# Changes to a nanobody designed against the ATP-cone domain of NrdR

The target was the ATP-cone domain of the transcriptional repressor NrdR from Thermus thermophilus.

Target sequence: LMVVKRDGRKEPFNPDKLLRGLLLACEKRPVSEEVLRRFAYTFEDQVSGPEITSEEIGLKALAFLKELDHVAYIRFASVYREFDSVER

Starting nanobody, numbered sequentially: QVQLVESGGGLVQPGGSLRLSCAASGFTSLIGVDGWFRQDPGKEREFVAALSFILDRTAYADSVKGRFTISRDNAKNTLYLQMNNPKPEDTAVYYCARYESLRLSTNEKDYAYWGQGTQVTVSS

The predicted pose of the binder on its target:
């Protein structure tokens, strides 16, 4: 699975990178690290096709956190949305 | 557009075993609950089992606890229902279903995607 960056560069999907972002958003939240790890490490199994944008990864992570923990969702949304806004 | 196709139904004797499969195609949600429901003709559809793989949680109807096991093979995008020690009252059309949420639900109205069904008949 390849990640298409905003500048058009492609890199392999790294589940540890996704997990790090989720762990940061869930810091001091009553959320199991194992649940975050399962999401990150099953992520590419559930993506159809060979490529995904970094923006779409962020949106899918947001949808996951919205179901999991409201505070973590807000924290993640402010970081990912800010990064998306900067590139624009 | 998730498409769900059940297979593995058929005739089974009481005390035997049968495994139902549900192959999913299309974009599967990274977040979702997989479910099995069943229905006799003329009756309401009944919850059987549900699985949230991400939360590592399952739920079973009381009538099947200890006999049926729901599981998933993510590499094959396939959901299973292992039916051990089936009884005549387990005779029904079995449907797999998918609910695009992280948390389990036993309510059929929450499930957006449904298979066509597979007949299971437990001989009396």
């Amino acid at each position: 699975l390849m990640v298409v960056k905003r500048d058009g560069r492609k890199e392999p999907f790294n589940p540890d990178k996704l997990l790090r972002g989720l762990l940061l958003a869930c810091e001091k939240r009553p959320v199991s690290e194992e649940v975050l790890r399962r999401f990150a490490y099953t992520f590419e199994d559930q993506v159809s096709g060979p490529e995904i944008t970094s923006e779409e990864i962020g949106l899918k992570a947001l949808a996951f956190l919205k179901e999991l923990d409201h505070v973590a969702y807000i924290r993640f949304a402010s970081v990912y949305r800010e990064f998306d806004s900067v590139e624009r | 557009q998730v498409q769900l196709v059940e297979s593995g139904g058929g005739l089974v004797q009481p005390g035997g075993s049968l495994r139902l499969s549900c192959a999913a195609s299309g974009f599967t949600s990274l977040i979702g609950v997989d479910g099995w429901f069943r229905q006799d003709p003329g009756k309401e559809r009944e919850f059987v089992a549900a699985l949230s793989f991400i939360l590592d949680r399952t739920a079973y109807a009381d009538s099947v606890k200890g006999r049926f096991t729901i599981s998933r093979d993510n590499a094959k995008n396939t959901l299973y229902l292992q039916m051990n020690n089936p009884k005549p009252e387990d005779t029904a059309v079995y449907y797999c279903a998918r609910y695009e949420s992280l948390r389990l639900s036993t309510n059929e109205k929450d499930y957006a995607y449904w298979g066509q069904g597979t007949q299971v008949t437990v001989s009396s």

Every structure and effect described here was computed rather than measured.

## Trial 1: positions 56, 103 and 108

In our computational screen, giving the binder glycine in place of Asp56, tyrosine in place of Arg103 and proline in place of Glu108 was predicted to weaken binding. Asp56, in CDR2, had rested against the target's Arg38. In CDR3, Arg103 had grazed the target's Glu67 and Leu68, while Glu108 had no lasting contact. The variant could not be placed reliably, so the starting design remained the template.

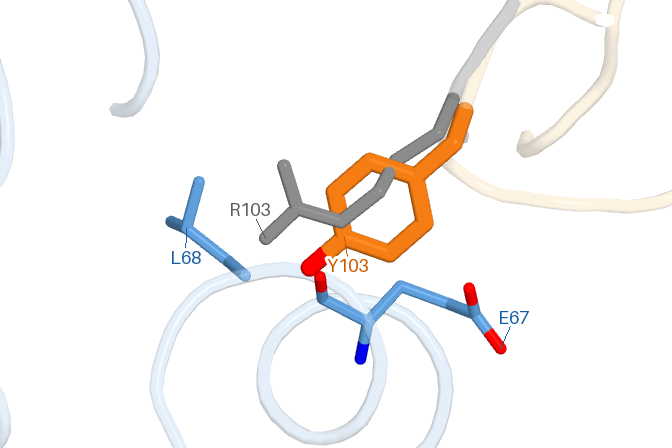
Tyrosine in place of Arg103 near target Glu67 and Leu68, overlaid on the template's pose, with the old side chain gray, the new one orange and target residues blue. Each close-up shows one of several predicted models, with close polar atoms joined by dashes; a bond that most other predictions lack is treated as absent in the text.

## Trial 2: positions 56, 57 and 103

A variant with glycine in place of Asp56, lysine in place of Arg57 and tyrosine in place of Arg103 showed a predicted loss in affinity. Arg57 had no regular partner on the target. The pose was again uncertain, leaving the cause open, and the template stood.

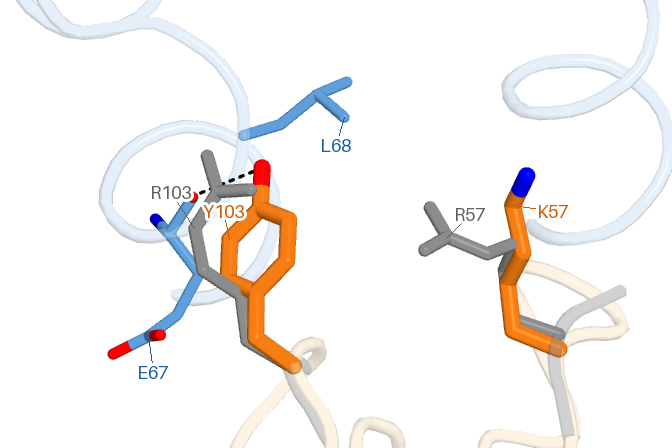
Tyrosine in place of Arg103 and lysine in place of Arg57, with target Glu67 and Leu68.

## Trial 3: positions 31, 33 and 103

With leucine in place of Ile31, threonine in place of Val33 and tyrosine in place of Arg103, the modelled interaction was strengthened. In CDR1, Ile31 had packed against the target's Ala63 and Phe64, whereas leucine lay against Phe39 and Phe64. Position 33 stayed out of steady contact. Tyr103 hydrogen-bonded to the backbone of target Glu67, although the binder's Leu102 lost contact with Leu68.

A better fit among the aromatic rings and the new hydrogen bond may both have helped, but neither was isolated. The variant became the template.

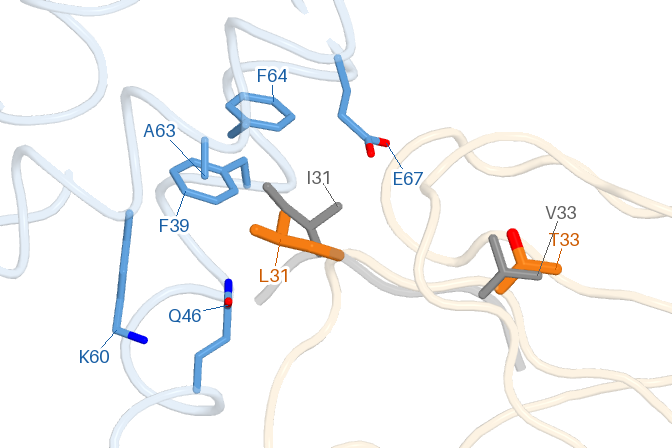
Leucine in place of Ile31 and threonine in place of Val33, with target residues including Phe39, Ala63 and Phe64.

## Trial 4: position 56

Set against the template, a variant with glycine in place of Asp56 was about equal in predicted binding. In this template, the aspartate formed a salt bridge with target Arg38, which glycine only brushed. A backbone hydrogen bond to Arg38 passed from the binder's Phe53 to Ile54. The salt bridge therefore seemed dispensable, perhaps because the loop still held the arginine. The change was not kept.

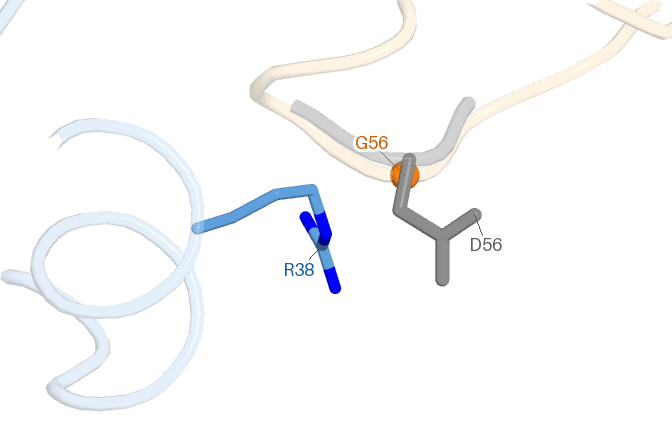
Glycine in place of Asp56, beside target Arg38.

## Trial 5: positions 56, 100 and 109

With glycine in place of Asp56, arginine in place of Glu100 and glutamate in place of Lys109, predicted engagement of the target waned. No dependable pose emerged. Glycine alone had been tolerated, which pointed to the CDR3 charge reversals or to the combination, although neither Glu100 nor Lys109 had steadily touched the target. The template was retained.

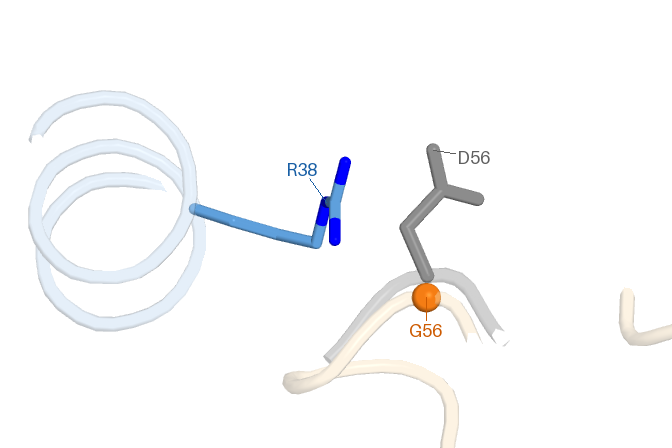
Glycine in place of Asp56, with target Arg38.

## Trial 6: positions 54, 56 and 103

Lysine in place of Ile54, asparagine in place of Asp56 and serine in place of Tyr103 were together predicted to weaken binding greatly. The variant had no convincing placement and was dropped. Ile54 had packed against the target's Phe39 and Phe64, a greasy patch probably ill suited to a charged lysine. Asparagine also lacked the charge for the salt bridge, and serine lacked tyrosine's reach.

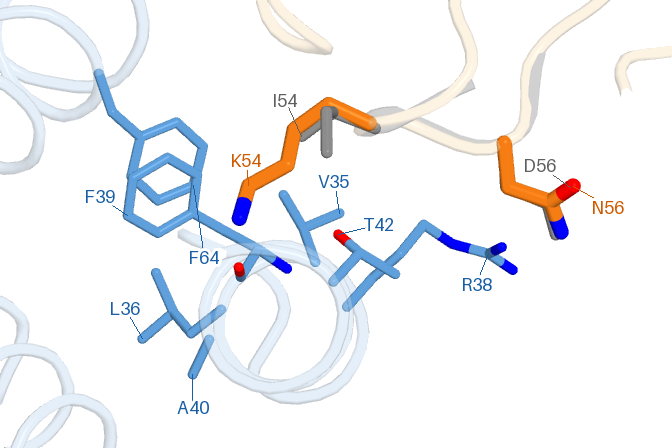
Lysine in place of Ile54 and asparagine in place of Asp56, overlaid on the template's pose near target Arg38, Phe39 and Phe64.

## Trial 7: position 109

Glutamate in place of Lys109 gave essentially no change in computed affinity. Neither side chain made lasting contact with the target, and this reversal alone did not account for trial 5. Lysine stayed.

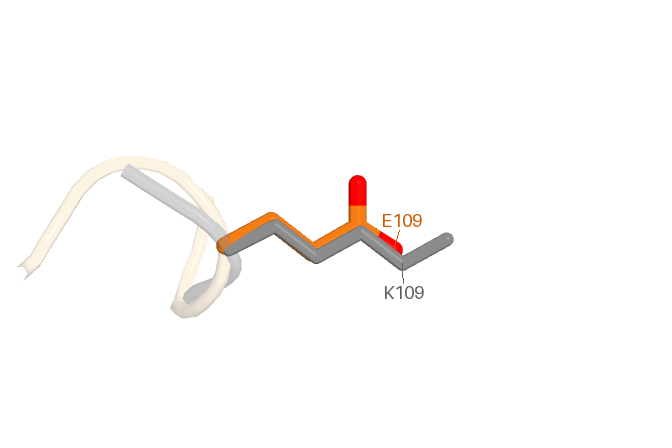
Glutamate in place of Lys109, with no target residue close enough to be drawn.

## Trial 8: position 101

With aspartate in place of Ser101, the modelled interaction was severely weakened. Serine had hydrogen-bonded to target Glu67 in the starting design and touched it lightly in this template. Aspartate probably set one negative charge against another, though the pose was too uncertain to confirm this. Even a light contact could evidently mark a sensitive position, and serine was kept.

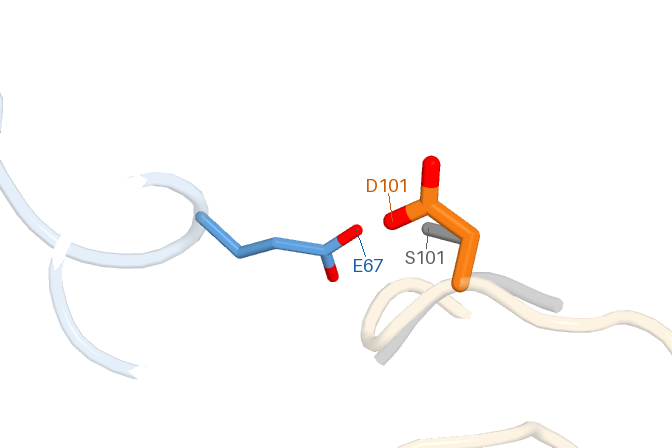
Aspartate in place of Ser101, overlaid on the template's pose beside target Glu67.

## Trial 9: positions 28, 54 and 103

A variant with asparagine in place of Thr28, tyrosine in place of Ile54 and valine in place of Tyr103 was far inferior to the template in predicted binding. Thr28 had only skimmed the target's Asp45 and Gln46. Tyrosine may have pushed a hydroxyl into the nonpolar patch, and valine had no side-chain donor for target Glu67. Without a trustworthy pose, these remained conjectures. The variant was discarded.

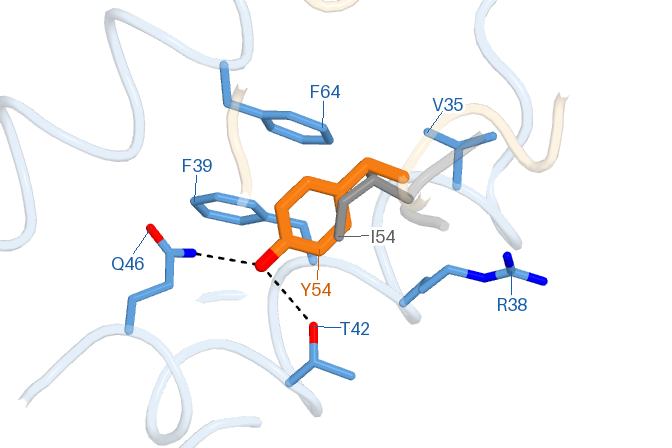
Tyrosine in place of Ile54, with target Arg38, Phe39 and Phe64 among the residues drawn.

## Trial 10: positions 30, 54 and 55

With methionine in place of Leu30, valine in place of Ile54 and isoleucine in place of Leu55, computed engagement fell sharply. Leu30 had lain against the target's Thr42 and Gln46, and Leu55 against Val35. The variant found no settled pose and was set aside. All three replacements were hydrophobic, suggesting that side-chain shape mattered as well as greasiness.

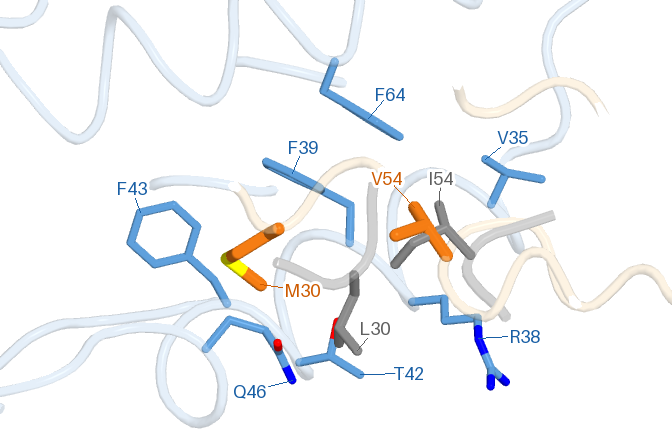
Valine in place of Ile54 and methionine in place of Leu30, near target Phe39, Thr42, Gln46 and Phe64.

## Trial 11: positions 28, 30 and 101

Serine in place of Thr28, arginine in place of Leu30 and arginine in place of Ser101 were predicted to weaken binding substantially. The arginines might have paired with the target's Asp45 and Glu67, but no reliable complex appeared. Lost leucine packing or crowding at position 101 could have been responsible. The template was unchanged.

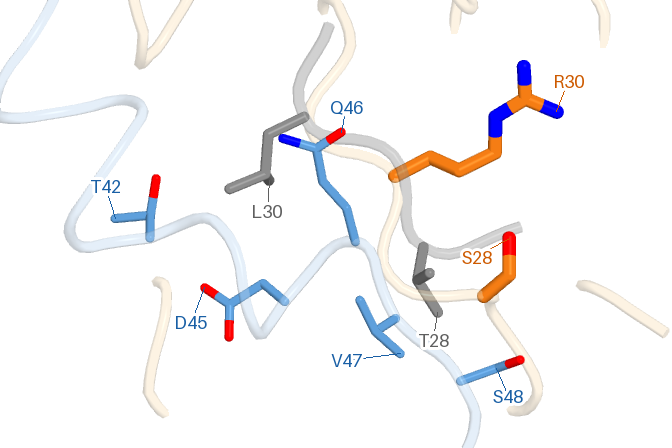
Serine in place of Thr28 and arginine in place of Leu30, near target Thr42, Asp45 and Gln46.

## Trial 12: positions 53, 54 and 102

Tyrosine in place of Phe53, threonine in place of Ile54 and phenylalanine in place of Leu102 brought a large predicted loss in affinity. Phe53 had packed against the target's Arg38 and Thr42. Leu102 had lain against Phe64 and Glu67, with a backbone hydrogen bond to the latter. Added polarity in CDR2 or added bulk in CDR3 may have spoiled this packing, but the pose was unresolved. None was carried forward.

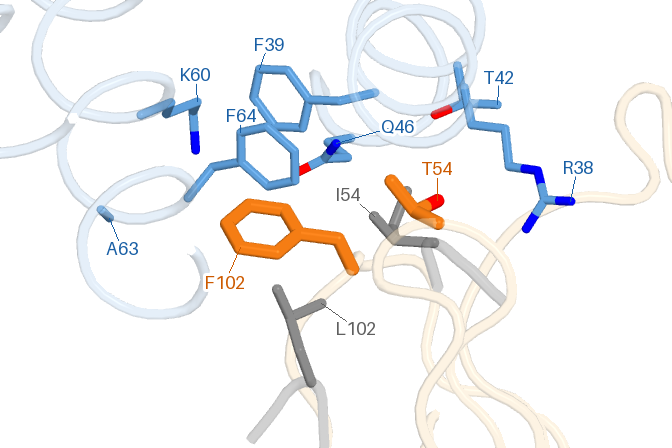
Threonine in place of Ile54 and phenylalanine in place of Leu102, near target Arg38, Phe39 and Phe64.

## Trial 13: positions 29, 30 and 103

With tyrosine in place of Ser29, glycine in place of Leu30 and phenylalanine in place of Tyr103, the modelled interaction was much weakened. Ser29 had only grazed target Gln46. Glycine removed a packing side chain, and phenylalanine lacked the hydroxyl that presumably bonded to the backbone of target Glu67. The variant could not be positioned with confidence and was not adopted.

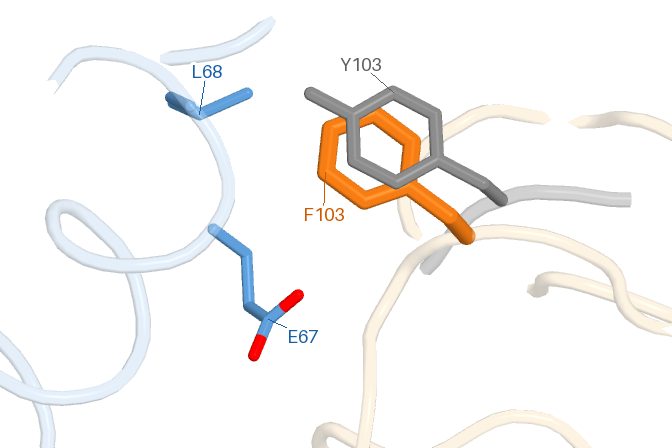
Phenylalanine in place of Tyr103, with target Glu67 and Leu68.

## Trial 14: positions 32, 54 and 104

A variant with phenylalanine in place of Gly32, phenylalanine in place of Ile54 and isoleucine in place of Leu104 was superior to the template in predicted binding. Phe54 kept isoleucine's contacts with the target's Phe39 and Phe64 and added Arg38. Phe32 brushed target Gln46, which glycine had not steadily reached, while position 104 remained without a partner.

Elsewhere in the binder, Thr28 gained a backbone hydrogen bond to target Lys60, Leu30 gained packing against Phe39 and Phe43, and Leu31 lost Phe39. The new rings plausibly filled the interface more fully, though credit could not be divided. This variant became the template.

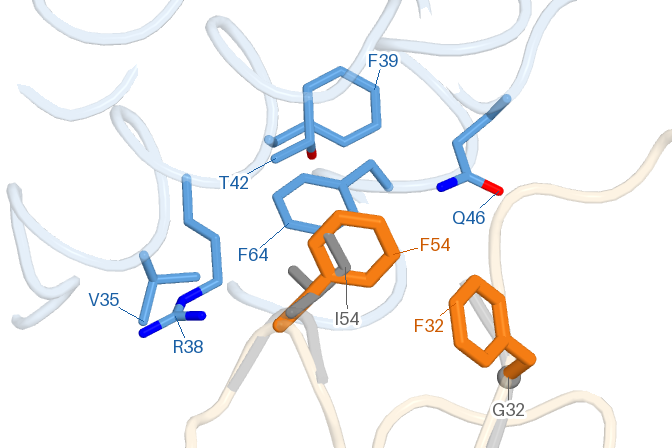
Phenylalanine in place of both Ile54 and Gly32, with target Arg38, Phe39, Gln46 and Phe64.

## Trial 15: position 32

With tyrosine in place of Phe32, predicted engagement intensified. Where phenylalanine had made only glancing contact with target Gln46, tyrosine packed against it and formed a hydrogen bond. The added hydroxyl was the only chemical difference, and it probably suited the glutamine's polar amide. The change joined the template.

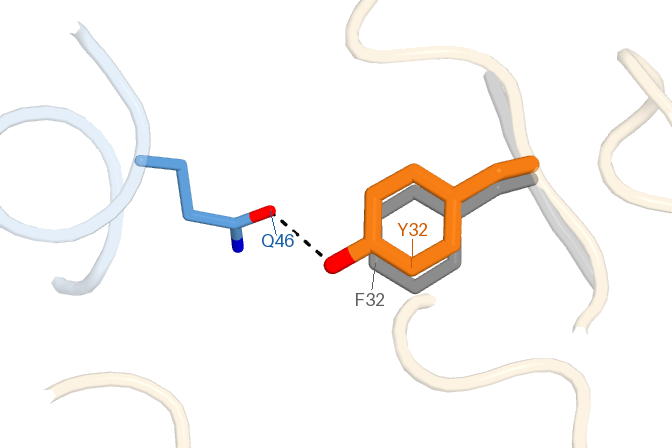
Tyrosine in place of Phe32, beside target Gln46.

## Trial 16: positions 54, 99 and 100

Isoleucine in place of Phe54, arginine in place of Tyr99 and arginine in place of Glu100 were predicted to leave binding about unchanged. Isoleucine kept the target's Arg38 and Phe64 and added a backbone hydrogen bond to Arg38, but lacked the ring's contacts with Phe39 and Gln46. Position 99 stayed uninvolved, and Arg100 grazed target Glu67.

The binder's Leu30 gained a backbone hydrogen bond to Gln46 as Tyr32 lost its own bond to that residue. Leu30 and Leu31 also lost packing against target Lys60 and Glu67, respectively. Gains and losses may have cancelled, and the template stood.

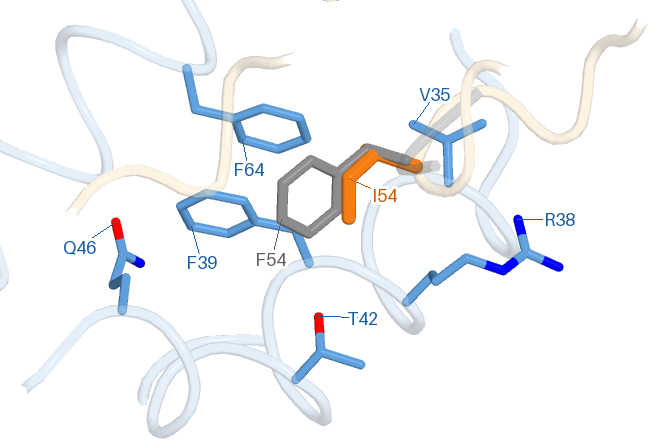
Isoleucine in place of Phe54, with target Arg38, Phe39, Gln46 and Phe64.

## Trial 17: positions 55, 101 and 103

Glutamate in place of Leu55, tyrosine in place of Ser101 and arginine in place of Tyr103 gave a steep loss in computed affinity. Glutamate put a charge where leucine had met the target's nonpolar Val35, and the other changes replaced two residues that hydrogen-bonded to target Glu67. Any of these could have contributed, but no credible pose was available to tell. The variant was dropped.

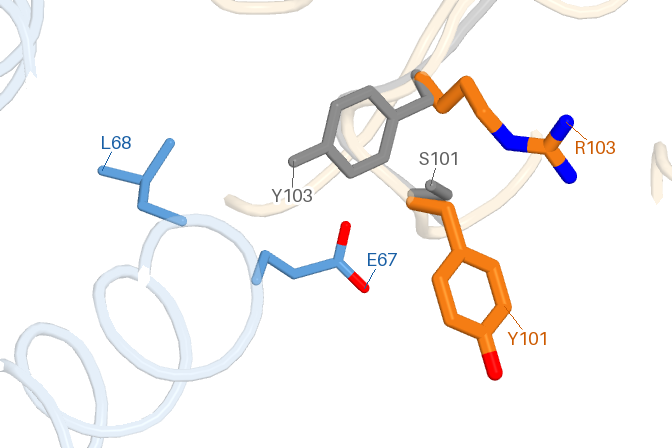
Arginine in place of Tyr103 and tyrosine in place of Ser101, overlaid on the template's pose near target Glu67 and Leu68.

## The final design and what the target wants

The best design came from trial 15 and carried the new residues Leu31, Tyr32, Thr33, Phe54, Tyr103 and Ile104. It was predicted to bind far better than the starting nanobody, with moderate confidence in the modelled interface.

Final sequence: QVQLVESGGGLVQPGGSLRLSCAASGFTSLLYTDGWFRQDPGKEREFVAALSFFLDRTAYADSVKGRFTISRDNAKNTLYLQMNNPKPEDTAVYYCARYESLYISTNEKDYAYWGQGTQVTVSS

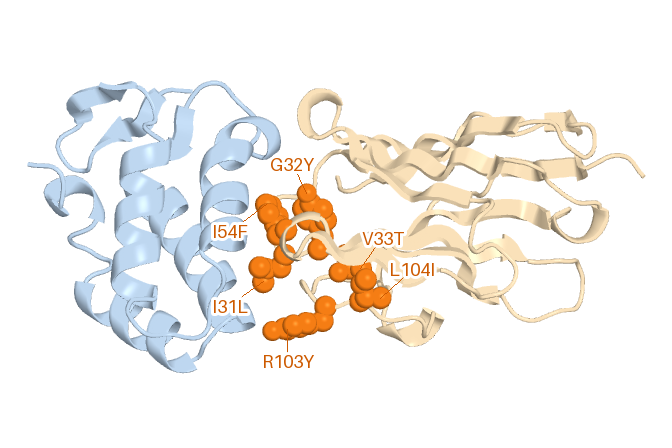
The whole final complex, with the target pale blue, the binder pale orange and side chains that differ from the start as orange spheres.

The predictions favored a hydrophobic center on the target's helical face, with the binder's Leu30, Leu31, Phe54 and Leu102 together covering target Phe39, Phe43, Ala63, Phe64 and Leu68. Isoleucine was also workable at position 54. Beside this center, the binder's Phe53 covered target Arg38 and Thr42, and Leu55 covered Val35.

At the polar rim, they favored neutral hydrogen-bonding partners: Tyr32 for target Gln46, and a small Ser101 with Tyr103 for target Glu67. Backbone bonds linked the binder's Thr28 to Lys60 and Leu102 to Glu67. The charges at binder positions 56 and 109 mattered little individually.

The clearest thing to avoid was aspartate at position 101, next to the target's Glu67. The predictions also disfavored variants with bulky residues there, with polar or smaller residues at positions 30 and 54, or without the tyrosine at 103, although those changes always came alongside others.